Q: The target is an immunoglobulin domain-containing protein from an unclassified Flavobacterium: SPQARTDTVNTITSAIGGSTTLTMYEDGRFTPDETFQWYKNNFIILGATSRQYMLTNLKASDSGVYTCKAYHTTNPDMSPLVLEREPLTLNVINCTPIVGTIIVVR

The starting antibody Fv, numbered sequentially along each chain, is: VH: EVQLVESGGGLVQPGGSLRLSCAASGFTSSRVSIHWVRQAPGKGLEWIGEIRPGVELTNVHEKFKDRFTISVDKAKNSAYLQMNSLRAEDTAVYYCTRSPPGFWNFVMLDVWGQGTLVTVSS VL: DIQLTQSPSSLSASVGDRVTITCRASESDSESINENLQWYQQKPGKAPKLLIYAASSLQSGVPSRFSGSGSGTDFTLTISSLQPEDFATYYCQQLDYSLTFGQGTKLEIK

Predicted structure:
């Protein structure tokens, strides 16, 4: 298997109406022959085929568990090598951020 | 020259099956997605589903997933739409079309085939 | 699912006219940018042809009289000086969990 990479951000908490970016390969190192696919709660996110997936104008319904698979596709005679990101939990909450702190509003 | 050519359309009875072919030339399919879109006579465009041949992923709209299957033959650089349990409302021109890899949250269908007509009639 | 409503459903115009077609999206869950909308032209008996992607980017080979604008839920396609070859049906397209097309706008010669 390929050398495992450690992506460390596995939970993101964001406010409704805010923005966030989900990232595979946080160190920014990847080869040009890689392509990607993001999933939410095990469902494919159509068109989300880049290393980063940006969400804007966040709604509570954007909360979920996101995964991403990276594929090396330079050898058409072989199945692509696949590396899967550790799952990333996105919590979109109704809160008013204070500097350095997010206050959860239920 | 980048080109997609559909074939396999024709007349079929209700309840029947048909397999459409989409032959690709002039590009490598490893980084693109191939989509099937249909258009009933006098009506608008309706997305059926996609396949990403380089990563062997398919995604078929829930409306069709119990009757339609999308597949690829990499050796022939071709995609297929298998349609089963056909109904009169499946009568349409069926297009294959391509989306390149690229922009965040985009599917842009930049190359289209000429279409193949499927008629479902007794 | 997202729904795309185009206005008008049809229109008649003369060569040389400035034409504007709108596409309004129902609410979508999230988008990375306000520019996730494509425009296509379809002539009778032909496959659709991509004109505009990412709301405002002109596809290669498309004449500069075509332009797109808009953000959020409201988008427009403009033809600045209508030509005889522009009489066609125009579709907008966006994605959510599936790929959705508007119902189409038929542009006819007056």
């Amino acid at each position: 298997s390929p050398q495992a990479r450690t992506d460390t951000v596995n939970t993101i908490t964001s406010a409704i109406g805010g923005s966030t970016t989900l990232t595979m390969y946080e160190d920014g190192r990847f080869t040009p022959d890689e392509t990607f696919q993001w999933y939410k709660n095990n469902f494919i996110i159509l068109g989300a085929t880049s290393r980063q997936y940006m969400l804007t104008n966040l709604k509570a319904s954007d909360s979920g568990v996101y995964t991403c698979k990276a594929y090396h596709t330079t050898n058409p005679d072989m199945s692509p090598l696949v590396l899967e990101r550790e799952p990333l939990t996105l919590n979109v909450i109704n809160c008013t951020p204070i500097v350095g702190t997010i206050i959860v509003v239920r | 020259e980048v080109q997609l050519v559909e074939s396999g359309g024709g007349l079929v009875q209700p309840g029947g099956s048909l397999r459409l072919s989409c032959a690709a030339s002039g590009f490598t399919s490893s980084r693109v997605s191939i989509h099937w879109v249909r258009q009933a006579p006098g009506k608008g465009l309706e997305w059926i589903g996609e396949i990403r041949p380089g990563v062997e992923l398919t995604n078929v709209h829930e409306k069709f997933k119990d009757r339609f299957t999308i597949s690829v033959d990499k050796a022939k650089n071709s995609a297929y739409l298998q349609m089963n349990s056909l109904r009169a409302e499946d009568t349409a021109v069926y297009y294959c079309t391509r989306s390149p890899p690229g922009f965040w949250n985009f599917v842009m269908l930049d190359v289209w085939g000429q279409g193949t007509l499927v008629t479902v009639s007794s | 699912d997202i729904q795309l409503t185009q206005s008008p459903s049809s229109l008649s115009a003369s060569v040389g006219d400035r034409v504007t077609i709108t596409c309004r999206a129902s609410e979508s869950d999230s988008e990375s940018i306000n520019e996730n909308l494509q425009w296509y032209q379809q002539k009778p008996g032909k496959a659709p042809k991509l004109l505009i992607y990412a709301a405002s980017s002109l596809q290669s080979g498309v004449p500069s009289r075509f332009s797109g604008s808009g953000s959020g839920t409201d988008f427009t396609l403009t033809i600045s000086s209508l030509q005889p070859e522009d009489f066609a049906t125009y579709y907008c397209q966006q994605l959510d969990y599936s790929l959705t097309f508007g119902q189409g706008t038929k542009l006819e010669i007056k």

A: All structures and outcomes here are computed predictions rather than measurements, and real binding may differ.

Q: Suppose someone swaps in heavy E50M + F106E. Heavy E50 rests against target L46, and heavy F106 grazes target G47. Would that be an upgrade on the starting design, our reference?

A: No, a predicted downgrade. The mutant has no reliable docked position, so its contacts are unknown. One mutation removes a charge and the other puts one in place of an aromatic ring; either could be responsible.

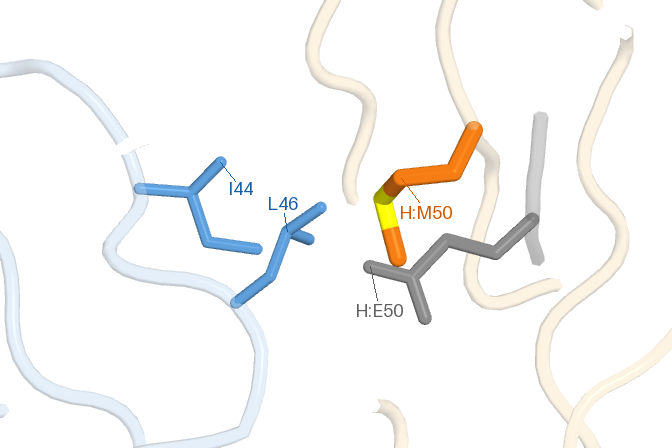
Heavy E50M beside target I44 and L46, with the old side chain gray, the new one orange and target residues blue. Here and below, any dashes link polar atoms that lie close in one sampled model; some don't hold up in repeat predictions, and the text doesn't count them.

Q: Heavy S30 brushes target T73, and heavy L57 lies against target Q37. Is heavy S30M + L57M predicted to bind weaker than the reference, or stronger?

A: Weaker, the prediction says, and the model cannot place it with confidence. Flexible methionine may fit less snugly than branched leucine, but neither mutation is tested alone.

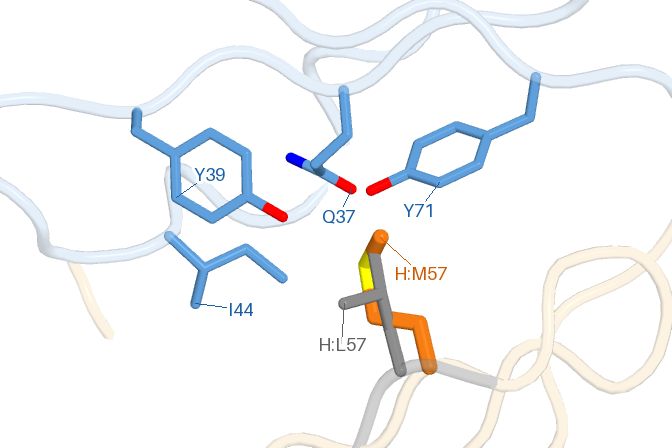
Heavy L57M with target Q37, Y39, I44 and Y71.

Q: Heavy R52, in CDR-H2, hydrogen-bonds to target T35, Q37 and the F36 backbone, and leans on T49. Heavy W104 sits against target S50. Is heavy R52Q + W104G still expected to hold on as well?

A: No, it is expected to hold on less well, with no dependable pose. Glutamine lacks arginine's reach and has fewer hydrogen-bond donors, while glycine removes a large ring and may loosen CDR-H3. Both could contribute.

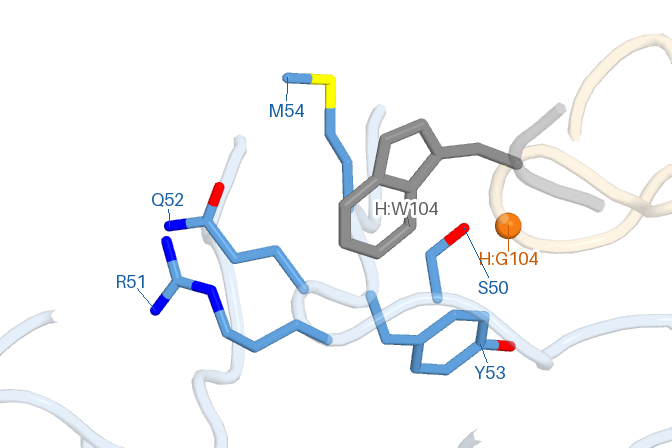
Heavy W104G near target S50, Q52 and Y53.

Q: Heavy N105 contacts target Y53, while light S30 just reaches target K59 and D62. Would heavy N105Y + light S30P be an upgrade?

A: No, a computed downgrade, and its placement is uncertain. Tyrosine may be too bulky here, or proline may constrain CDR-L1 awkwardly.

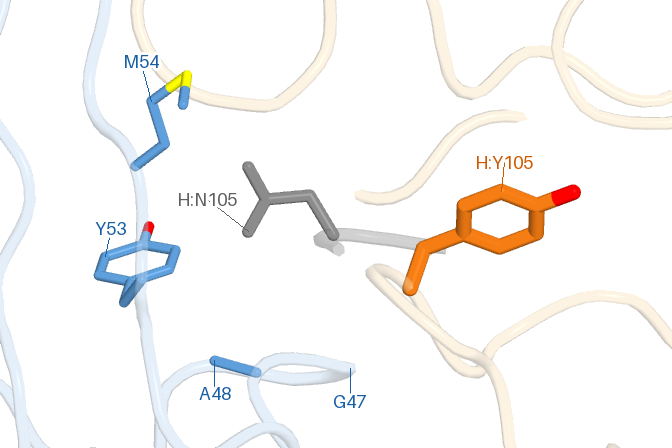
Heavy N105Y overlaid on the reference pose, with target G47, A48, Y53 and M54.

Q: Neither heavy F103 nor light I33 touches the target consistently. Is heavy F103D + light I33L expected to bind weaker or stronger?

A: Stronger, by prediction, and it becomes the reference. Heavy D103 skims target S50, and light L33 skims target Y53. More changes at heavy N105, which gains contact with target A48 and hydrogen bonds to the T49 and S50 backbone. The pair may help CDR-H3 settle against the target, though the credit cannot be divided.

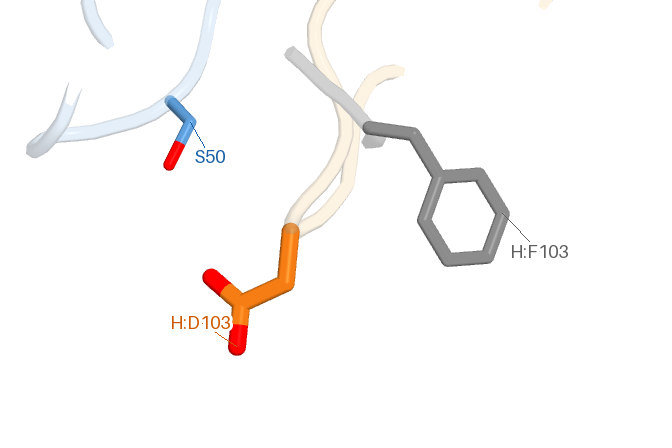
Heavy F103D near target S50, with the two designs overlaid.

Q: In this reference, heavy R31 only grazes target T73 and T74, and light Y97 grazes target K40, I44 and L46. Is heavy R31L + light Y97I predicted to hold on as well?

A: Yes, about as well in the prediction, so the reference stays. Heavy L31 settles against target D33 and T35, while light I97 keeps only a faint touch on target L46. Both positions may be tolerant, or a gain may offset a loss.

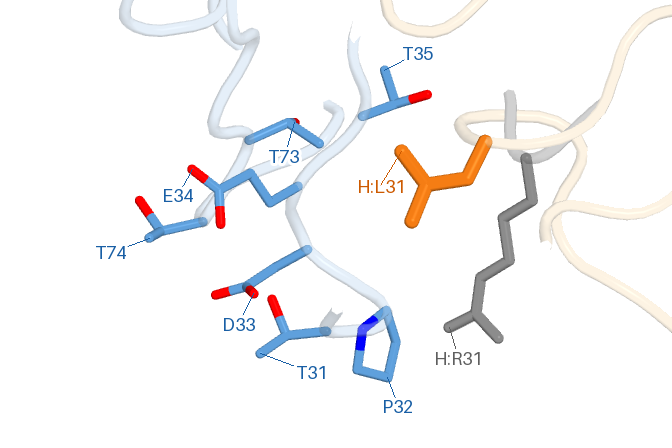
Heavy R31L with target D33, T35, T73 and T74.

Q: Suppose someone makes heavy R52A + D103S. The arginine bonds to target T35, F36 and Q37, and the aspartate lightly touches target S50. Is that an upgrade?

A: No, a large predicted downgrade, with no trustworthy pose. Alanine's side chain cannot make any of the arginine's hydrogen bonds, which is the likelier cause, although heavy D103S may add to it.

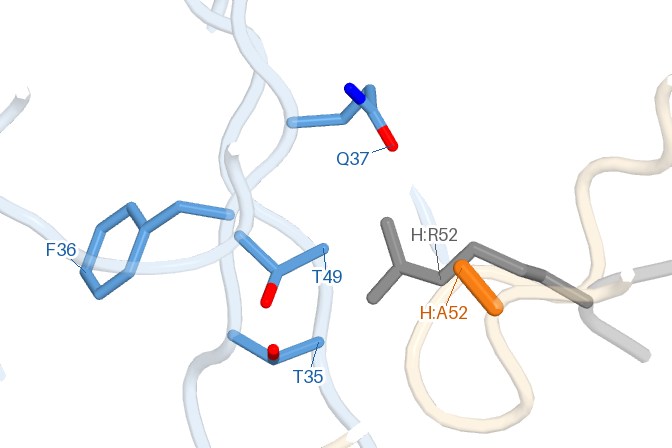
Heavy R52A with target T35, F36, Q37 and T49.

Q: Take heavy R52A + F106Y, replacing that same arginine and the phenylalanine at the edge of target G47. Is the predicted binding weaker or stronger?

A: Much weaker, as modelled, and again the docking is unresolved. Tyrosine adds only a hydroxyl, so the mutation shared with the previous mutant, heavy R52A, is the main suspect.

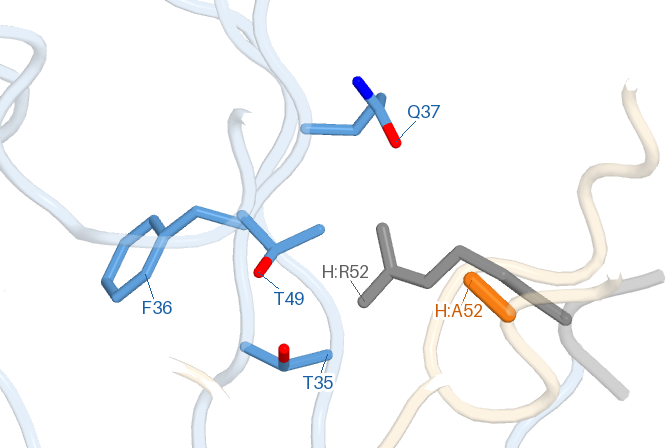
Heavy R52A shown against target T35, F36, Q37 and T49.

Q: Heavy N105 now nestles against target A48 and Y53 and hydrogen-bonds to the backbone of T49, S50 and Q52. Is heavy N105S expected to hold on as well?

A: No, it is predicted to hold on less well, and no clear pose emerges. Asparagine's amide can donate and accept hydrogen bonds with separate atoms, and serine's shorter hydroxyl probably cannot span the same partners. With the earlier tyrosine mutant, this suggests that both size and polar geometry matter.

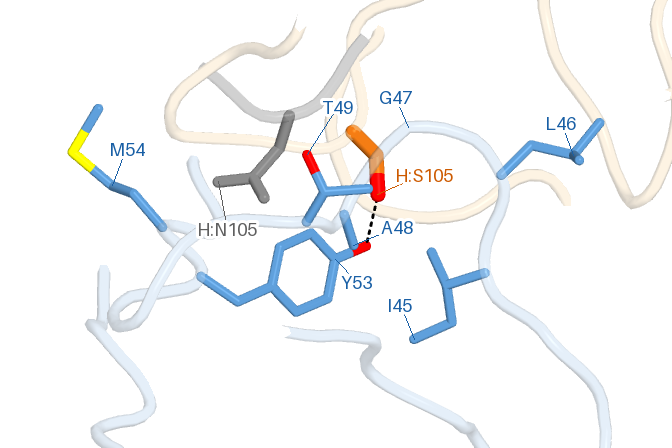
Heavy N105S with target A48, T49 and Y53.

Q: Light L95, in CDR-L3, presses against target L46. Would light L95F be an upgrade?

A: No, a modelled downgrade, without a convincing placement. Heavy W47, E50 and V107 also surround target L46 in the starting design, so there may be little room for a rigid ring, however hydrophobic.

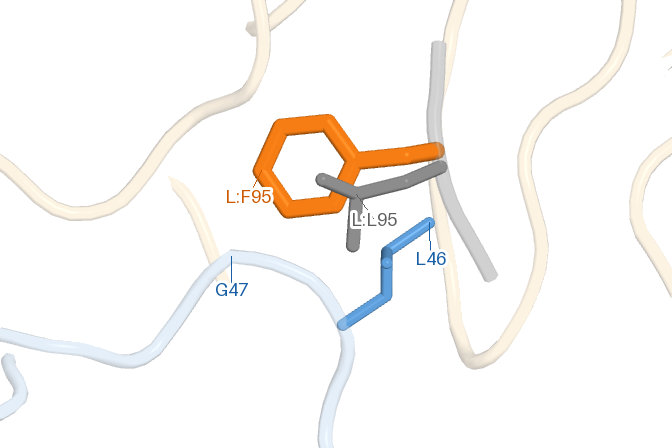
Light L95F beside target L46 and G47.

Q: What about heavy R52L alone, at the position that bonds to target T35, F36 and Q37 and lies along T49? Is the computed binding weaker or stronger?

A: It is predicted to be weaker, and the model settles on no pose. This mutant isolates the position. Leucine offers hydrophobic bulk but no side-chain donors, suggesting that this polar target strand needs the arginine's hydrogen bonds.

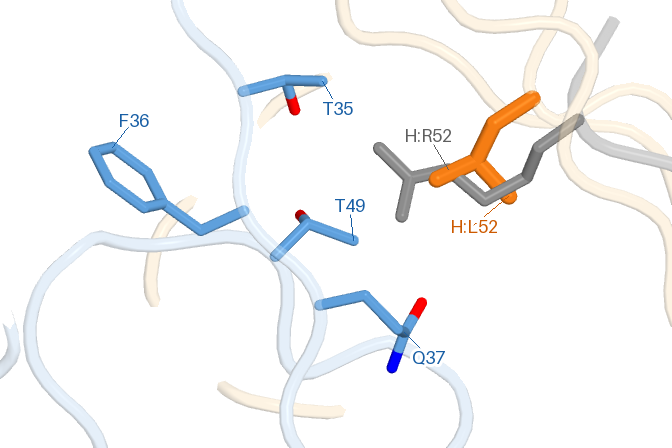
Heavy R52L with target T35, F36, Q37 and T49.

Q: Heavy V55, in CDR-H2, rests on target Y71. Is heavy V55I expected to hold on as well?

A: Yes, and even better by prediction, so it becomes the reference. Heavy I55 meets the same tyrosine. Isoleucine keeps valine's branching and adds one carbon, which plausibly covers the ring more fully.

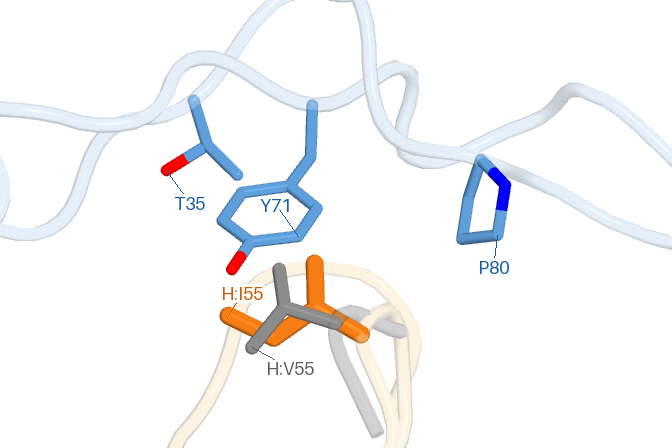
Heavy V55I with target T35, Y71 and P80.

Q: Light S98 is marginally in contact with target L46. Would light S98I be an upgrade?

A: No, a large computed downgrade. Light I98 still only grazes target L46, and heavy N105 loses its bond to the target S50 backbone. Those small changes do not explain so large a drop; the branched side chain may disturb CDR-L3 or its fit against the heavy chain.

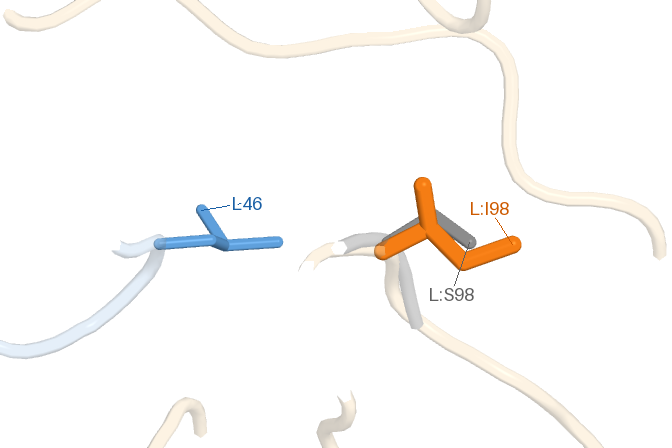
Light S98I near target L46.

Q: Heavy I55 lies on target Y71, and light S32 hydrogen-bonds to target D62 through both backbone and side chain. Is heavy I55Y + light S32E predicted to bind weaker or stronger?

A: Much weaker, in the prediction, and the pose shifts. Heavy Y55 bonds to the target D33 backbone and touches T35, Y71, H72 and T73. Light E32 gives up target D62 for Y53 and L55, and light L95 picks up target G47. Heavy L57 leaves target Q37 and I44 for Y71. The larger ring may displace CDR-H2, or glutamate may be repelled by target D62. New contacts need not mean a better fit.

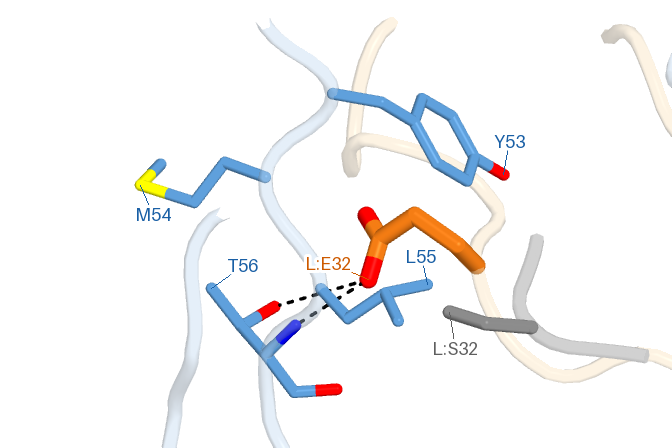
Light S32E with target Y53, M54, L55 and T56, the two designs overlaid.

Q: Heavy D103 now hydrogen-bonds to target S50, and heavy R52 keeps its bonds to target T35, F36 and Q37. Is heavy R52L + D103N predicted to hold on as well?

A: No, it is expected to hold on far less well, and its pose is in doubt. Heavy R52L already hurts alone. Removing the aspartate's charge may deepen the loss, but the reference has changed too, so that is uncertain.

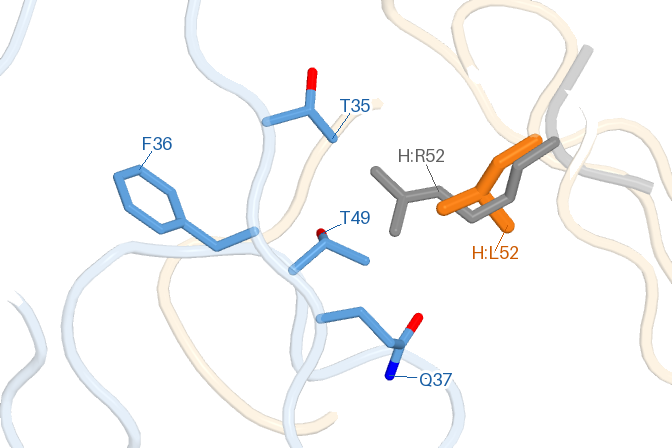
Heavy R52L shown against target T35, F36, Q37 and T49.

Q: In CDR-L1, light E31 forms a salt bridge with target K40, and light S32 bonds to target D62. Would light E31R + S32G be an upgrade?

A: Yes, a predicted upgrade, and it becomes the reference. Light R31 lies along target Y53 and hydrogen-bonds to it and to the L46 backbone. Light G32 pairs backbone to backbone with target M54. Light S30 does likewise with target T56 and also bonds to K59, while heavy R31 gains a bond to target T73.

These gains seem to outweigh losing the salt bridge and heavy N105's contacts with target A48, T49 and S50. Glycine's flexibility may let the loop align with the target strand while arginine anchors it, but neither mutation is isolated.

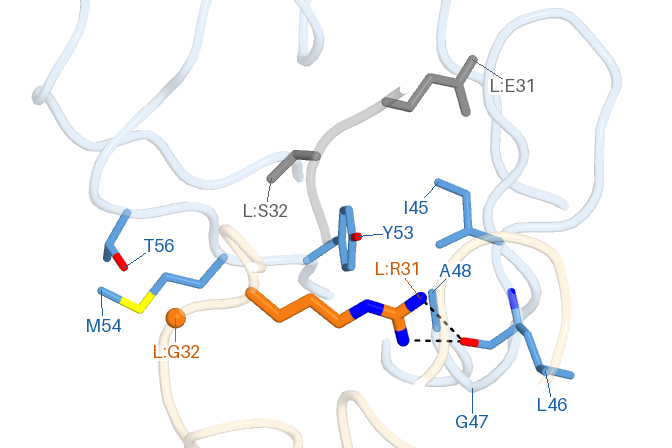
Light E31R + S32G with target L46, Y53, M54 and T56, the two designs overlaid.

Q: Which design is best overall?

A: That last one, carrying heavy V55I + F103D and light E31R + S32G + I33L. It is predicted to bind far better than the start, with moderate confidence in its interface.

Its sequence is: VH: EVQLVESGGGLVQPGGSLRLSCAASGFTSSRVSIHWVRQAPGKGLEWIGEIRPGIELTNVHEKFKDRFTISVDKAKNSAYLQMNSLRAEDTAVYYCTRSPPGDWNFVMLDVWGQGTLVTVSS VL: DIQLTQSPSSLSASVGDRVTITCRASESDSRGLNENLQWYQQKPGKAPKLLIYAASSLQSGVPSRFSGSGSGTDFTLTISSLQPEDFATYYCQQLDYSLTFGQGTKLEIK

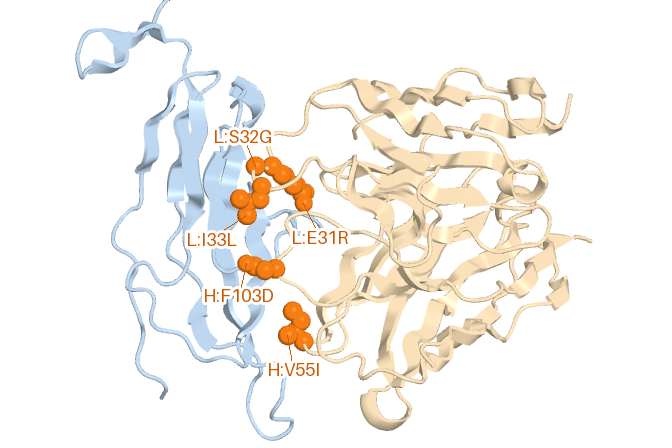
The final complex, with the target pale blue, the binder pale orange and side chains that differ from the start as orange spheres.

Q: What does this target want from a binder?

A: The predictions favor a long hydrogen-bond donor, arginine, at heavy 52 for target T35, F36 and Q37. Nearby, they favor branched hydrophobic residues: isoleucine at heavy 55 for target Y71 and, less certainly, leucine at heavy 57 for target Q37 and I44. Target L46 sits among heavy W47, E50 and V107 and light L95, where leucine is preferred to phenylalanine.

Beside target Y53, they favor asparagine at heavy 105 and, as a pair, arginine at light 31 and glycine at light 32, with CDR-L1 bonding to the backbone of target M54 and T56. Heavy D103 and light L33 are likewise supported only together.

They argue against replacing heavy R52, shortening heavy N105, adding bulk at light 95 or 98, or combining tyrosine at heavy 55 with glutamate at light 32.